# Designing a minibinder against the flagellar chaperone FliS

The target is the flagellar secretion chaperone FliS from a Syntrophomonadaceae bacterium.

Target sequence: MNMSARVYDQYRRTAIETVSPGKLLIMLYDGAIKNINTAIAAINNKDFNGAHNDIIKTQDIIVELMSTLNMDYDISKNLYSLYDYMMNRLIEANLNKDTAILEEVGGFLRELRDTWDQVVKQQGNTTSRTSAASLSVKG

Starting binder sequence: DDDDGSVDGQLRRARRFFQYLAEMGFADVFSQFDIFPLRIFIRLLEIVVDSVENNDSLSRETKEEYVSALDEFIDFLEDILARKERQ

Every structure and binding outcome described here is a computational prediction, not a measurement.

## 1. F17D

Q: F17, in the binder's first helix, rests against target P21, G22 and L25. Would you expect F17D to improve, impair or maintain binding?

A: It likely impairs binding. D17 touches target L24 instead, and binder L21 picks up target P21. A short, charged side chain is probably a poor cover for this nonpolar patch. The starting design remains the template, the best design so far, on which each mutant is built.

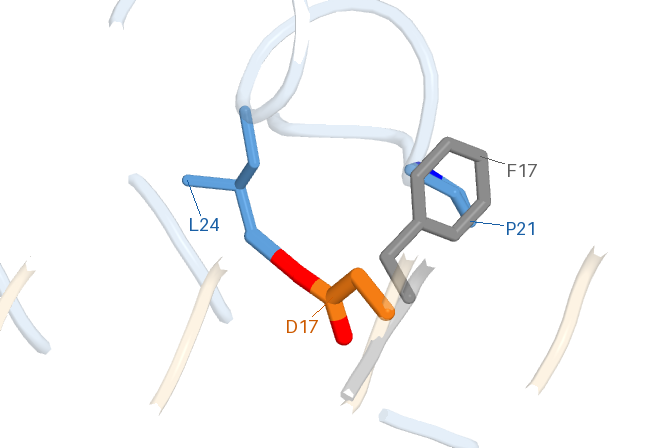
F17D near target P21 and L24, with the old binder laid onto the new pose, the old side chain gray, the new one orange and target residues blue. Dashes in these pictures mark polar contacts in a single prediction; a bond that most other predictions lack is treated as absent in the text.

## 2. L44Q

Q: L44, in binder helix 3, sits against target F108, E111 and L112. What happens to binding with L44Q?

A: Predicted binding decreases sharply, and the mutant cannot be placed reliably on the target. Glutamine probably pays a heavy price for burying its polar amide beside the target's phenylalanine and leucine. L44 stays.

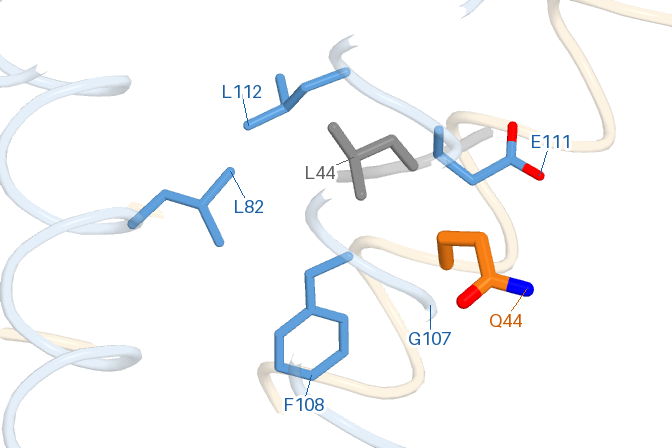
L44Q with target F108, E111, L112 and their neighbours.

## 3. L11F

Q: L11, in binder helix 1, contacts target L28. Does L11F give better affinity than the template has?

A: No, predicted affinity is about equal. F11 keeps target L28 and reaches I61, while binder Y66 gains a hydrogen bond to target N88. There seems to be room for a ring, but the added contacts bring no clear advantage, so the substitution is not kept.

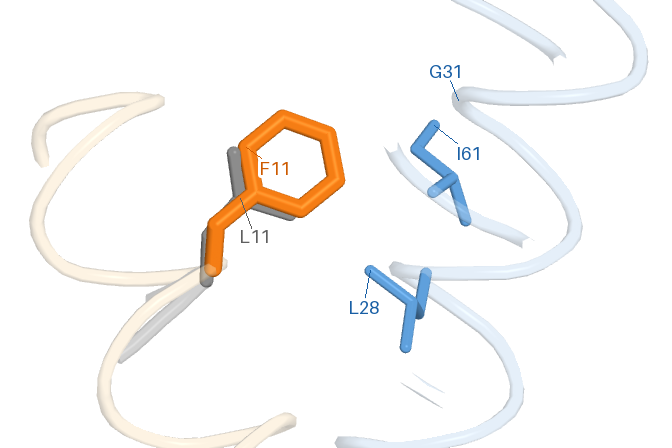
L11F with target L28, G31 and I61.

## 4. F73M

Q: F73, in binder helix 4, lies against target I75, N78 and L79. Is F73M an upgrade over the template?

A: No, it is a predicted downgrade, and F73 stays. Methionine touches the same residues, and hydrogen bonds appear from the binder's D34 backbone to target Q122 and from binder Y66 to target N88. These contacts do not explain the loss, though a rigid ring may fill the site better than a flexible chain.

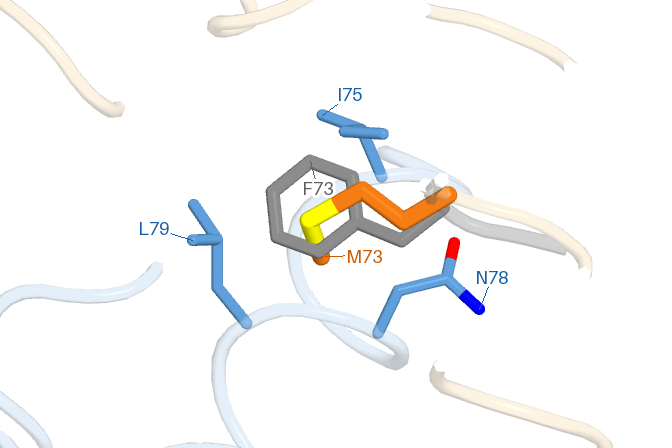
F73M with target I75, N78 and L79.

## 5. L70S

Q: L70, in binder helix 4, meets target L82. Is there any binding benefit from L70S?

A: None. It is predicted to be a serious liability, and no dependable bound arrangement emerges. Small, polar serine probably leaves a gap where the two leucines met. The template keeps L70.

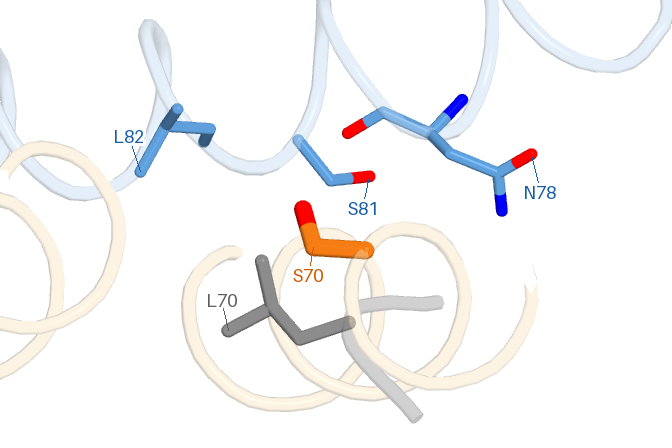
L70S laid onto the earlier design's pose, with target N78, S81 and L82.

## 6. F26W

Q: F26, in binder helix 2, touches target L69 and L79. Should F26W go into the next round of affinity maturation?

A: Yes, it is predicted to boost binding. W26 keeps target L79 and trades L69 for W116. The larger indole ring plausibly bridges the target helices that carry L79 and W116. This mutant becomes the template.

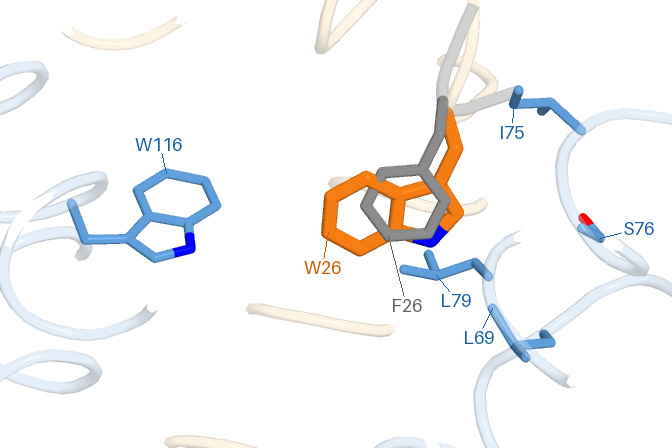
F26W with target L69, I75, S76, L79 and W116.

## 7. L45K

Q: L45, in binder helix 3, leans on target L82. Would you expect L45K to improve, impair or maintain binding?

A: It likely impairs binding severely, and the binder's position becomes uncertain. Lysine would bring a charge into the hydrophobic cluster around target L82, probably with no partner to offset it. L45 is retained.

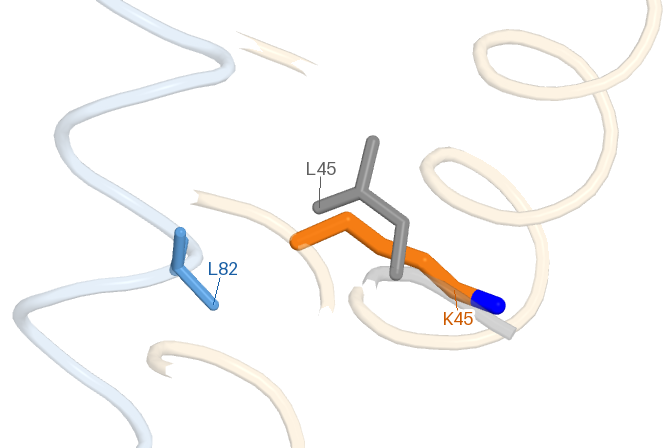
L45K laid onto the earlier design's pose, with target L82.

## 8. F18I

Q: In the template, F18 of binder helix 1 contacts target L25, L65 and T68. What happens to binding with F18I?

A: Predicted binding increases. I18 touches the same residues, so the contacts alone do not explain the gain. A compact, branched side chain may fit this largely nonpolar site more comfortably than a ring. F18I joins F26W in the template.

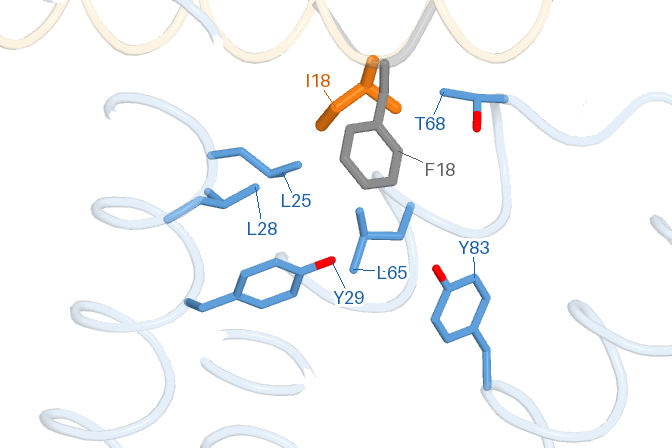
F18I with target L25, L65, T68 and their neighbours.

## 9. I40K

Q: I40, in binder helix 3, lies along target D114, T115 and Q118. Does I40K give better affinity than the template has?

A: No, predicted affinity is much poorer. K40 keeps those neighbours and forms a salt bridge with target E111, but binder R43 loses its own bridge to that residue. The binder also shifts, bringing its F30 against target I75. Lysine seems merely to replace an existing charge pair while disturbing the fit. I40 stays.

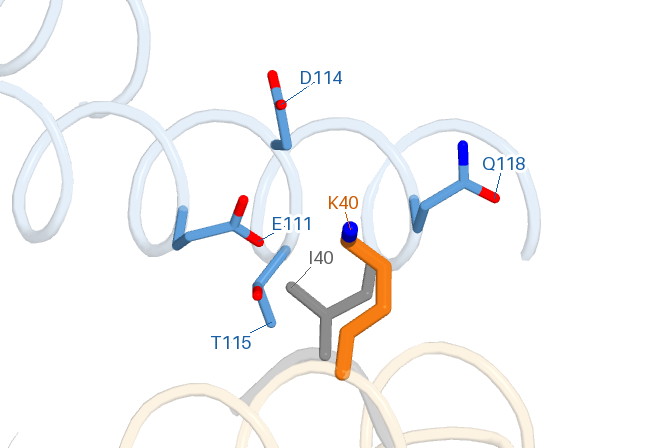
I40K with target E111, D114, T115 and Q118.

## 10. L70A

Q: L70, in binder helix 4, still rests on target L82. Is L70A an upgrade over the template?

A: No, it is a steep predicted downgrade, with no trustworthy model of the complex. Alanine is nonpolar and favors helices, yet it fares poorly, as serine does. The shared problem is therefore probably the loss of leucine's bulk. The template is unchanged.

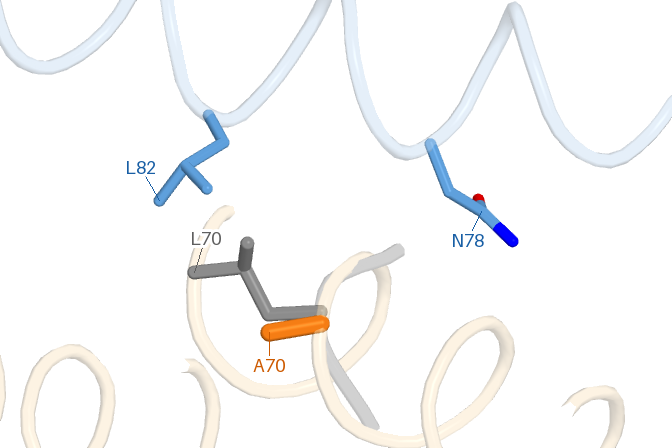
L70A with target N78 and L82.

## 11. N55M

Q: N55, in the loop after binder helix 3, forms a hydrogen bond with target Y85. Is there any binding benefit from N55M?

A: None. It is a major predicted liability and leaves the binding mode unresolved. Methionine cannot reproduce the amide's hydrogen bonding, and asparagine may also help shape the loop. N55 is kept.

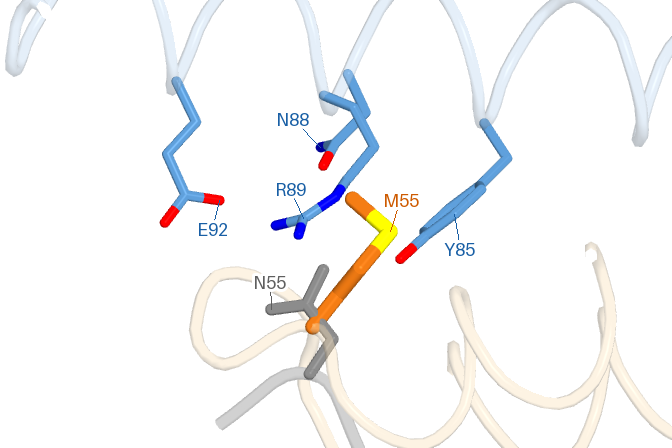
N55M laid onto the earlier design's pose, with target Y85, N88, R89 and E92.

## 12. F41H

Q: F41, in binder helix 3, presses on target L112 and T115. Should F41H go into the next round of affinity maturation?

A: No, it is predicted to undermine binding badly. H41 keeps target T115 but loses L112. New contacts from binder V29 to target W116 and from binder F30 to target I75 do not compensate. Histidine is probably too small and polar for this spot, and F41 stays.

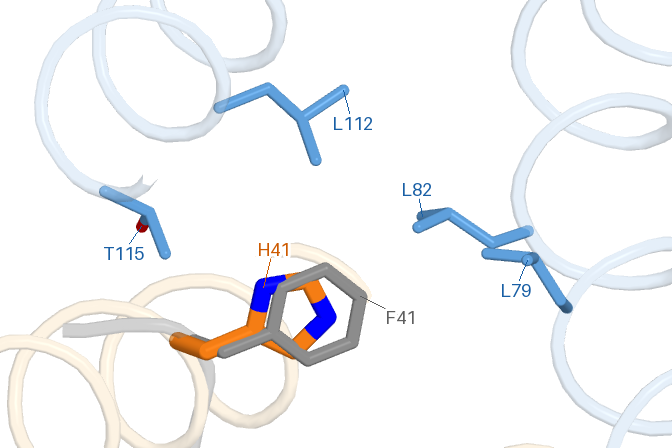
F41H with target L79, L82, L112 and T115.

## 13. Y66F

Q: Y66, in binder helix 4, sits against target D84 and Y85 and hydrogen-bonds to D84. Would you expect Y66F to improve, impair or maintain binding?

A: It likely impairs binding greatly, and the mutant has no convincing docked position. The substitution removes only a hydroxyl group, which suggests that the hydrogen bond to target D84 is an important anchor. The template keeps Y66.

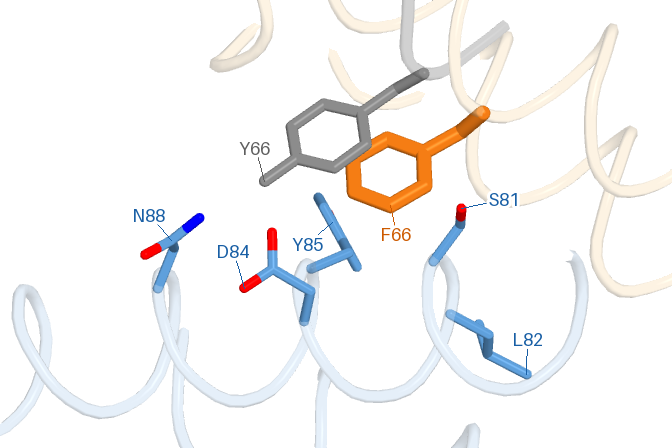
Y66F with target S81, L82, D84, Y85 and N88.

## 14. F17L

Q: In the template, F17 of binder helix 1 covers target P21 and G22. What happens to binding with F17L?

A: Predicted binding decreases steeply. L17 touches target L24 instead, the binder shifts, and its L21 loses target W116. Aspartate gives up the same patch, so charge is unlikely to be the whole problem there. A flat ring may be what suits the proline and glycine surface. F17 remains.

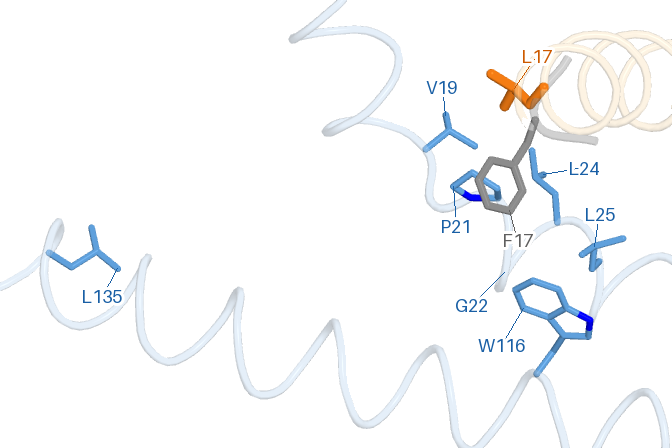
F17L with target P21, G22, L24, W116 and their neighbours.

## 15. L11R

Q: In the template, L11 of binder helix 1 only grazes target L28. Does L11R give better affinity?

A: Yes, predicted affinity is better. R11 lies against target L28 and forms a salt bridge with E64, while binder F17 gains target L135 and V137. Arginine's long stem probably supplies the nonpolar contact while its tip adds a charge pair that neither leucine nor phenylalanine can offer. L11R enters the template.

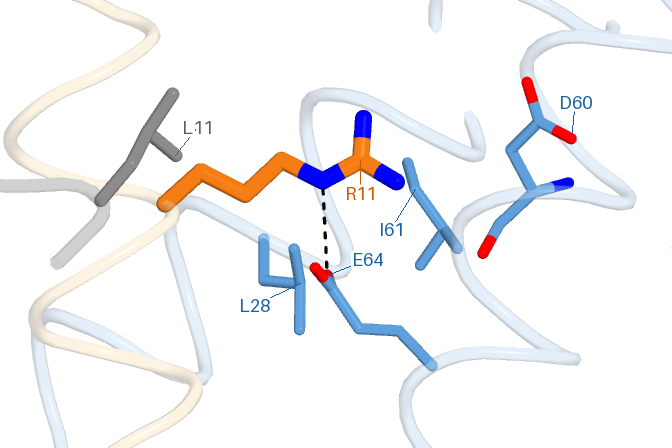
L11R with target L28, D60, I61 and E64.

## 16. W26L

Q: W26, in binder helix 2, spans target L79 and W116. Is W26L an upgrade over the template?

A: No, it is a large predicted downgrade. L26 touches only target I75, and the binder shifts. Its F30 also meets I75, and its V52 backbone hydrogen-bonds to target Y85, but binder Q10, A14 and F17 lose target M27, L24 and L135, respectively. Taken with F26W, this suggests that a large aromatic group here helps seat the whole binder. W26 stays.

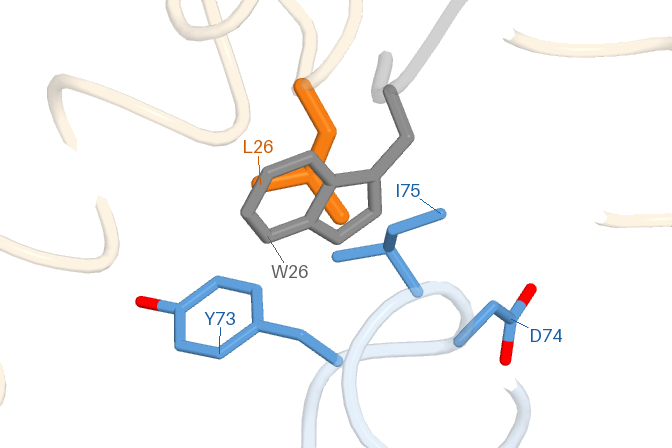
W26L with target Y73, D74 and I75, the old binder laid onto the new pose.

## 17. Q32L

Q: Q32, in binder helix 2, makes a hydrogen bond with target S134. Is there any binding benefit from Q32L?

A: None. It is predicted to be a severe liability, and the complex can no longer be modelled with confidence. Leucine's side chain cannot form that bond, which may help hold the target's C-terminal segment against the binder. Q32 is retained.

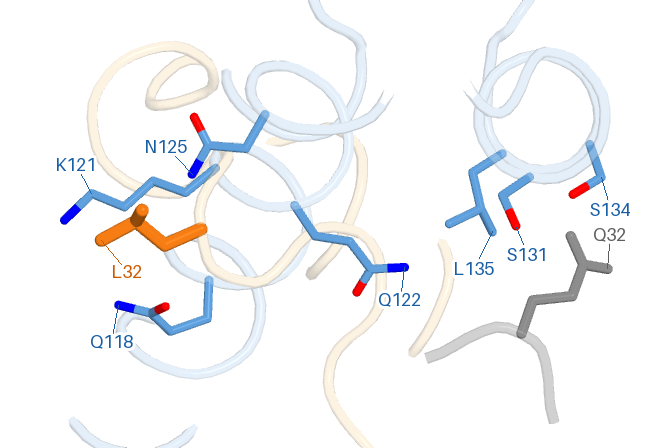
Q32L laid onto the earlier design's pose, with target Q122, S131, S134, L135 and their neighbours.

## What FliS wants from a binder

The best design carries L11R, F18I and F26W, and it is predicted to bind far better than the starting design.

Final binder sequence: DDDDGSVDGQRRRARRFIQYLAEMGWADVFSQFDIFPLRIFIRLLEIVVDSVENNDSLSRETKEEYVSALDEFIDFLEDILARKERQ

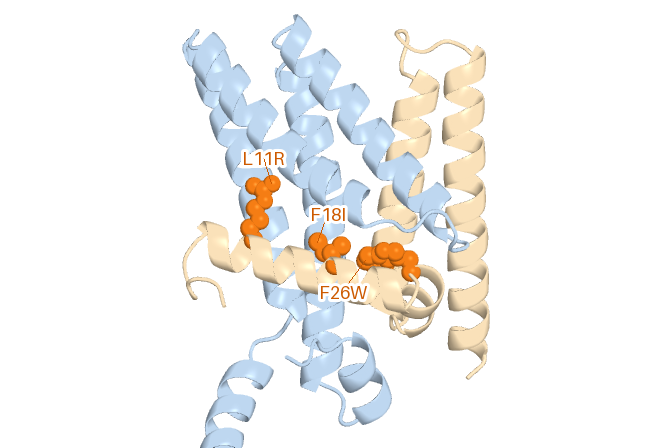
The final complex, with the target pale blue, the binder pale orange and the side chains from L11R, F18I and F26W as orange spheres.

The predictions favor a broad hydrophobic face with side chains sized to each site. Binder L45 and L70 meet target L82, while binder F41 and L44 cover the region around target L112. Aromatic rings are preferred at binder position 17, against target P21, and at position 73, against target I75 and L79. Tryptophan is the best residue tried at binder position 26, where it reaches target W116. Bigger is not always better, however, since isoleucine outperforms phenylalanine at binder position 18.

Around that face, the predictions favor specific polar partners: binder R11 with target E64, binder Q32 with target S134, binder N55 with target Y85, and binder Y66 with target D84. They also favor keeping isoleucine at binder position 40, which leaves binder R43 paired with target E111.

The predictions argue against putting polar or charged groups into the hydrophobic face, shrinking binder F17, W26 or L70, and exchanging hydrogen-bonding side chains for nonpolar ones. A new charge looks most promising where the old side chain contributes little and an opposite charge on the target is within reach.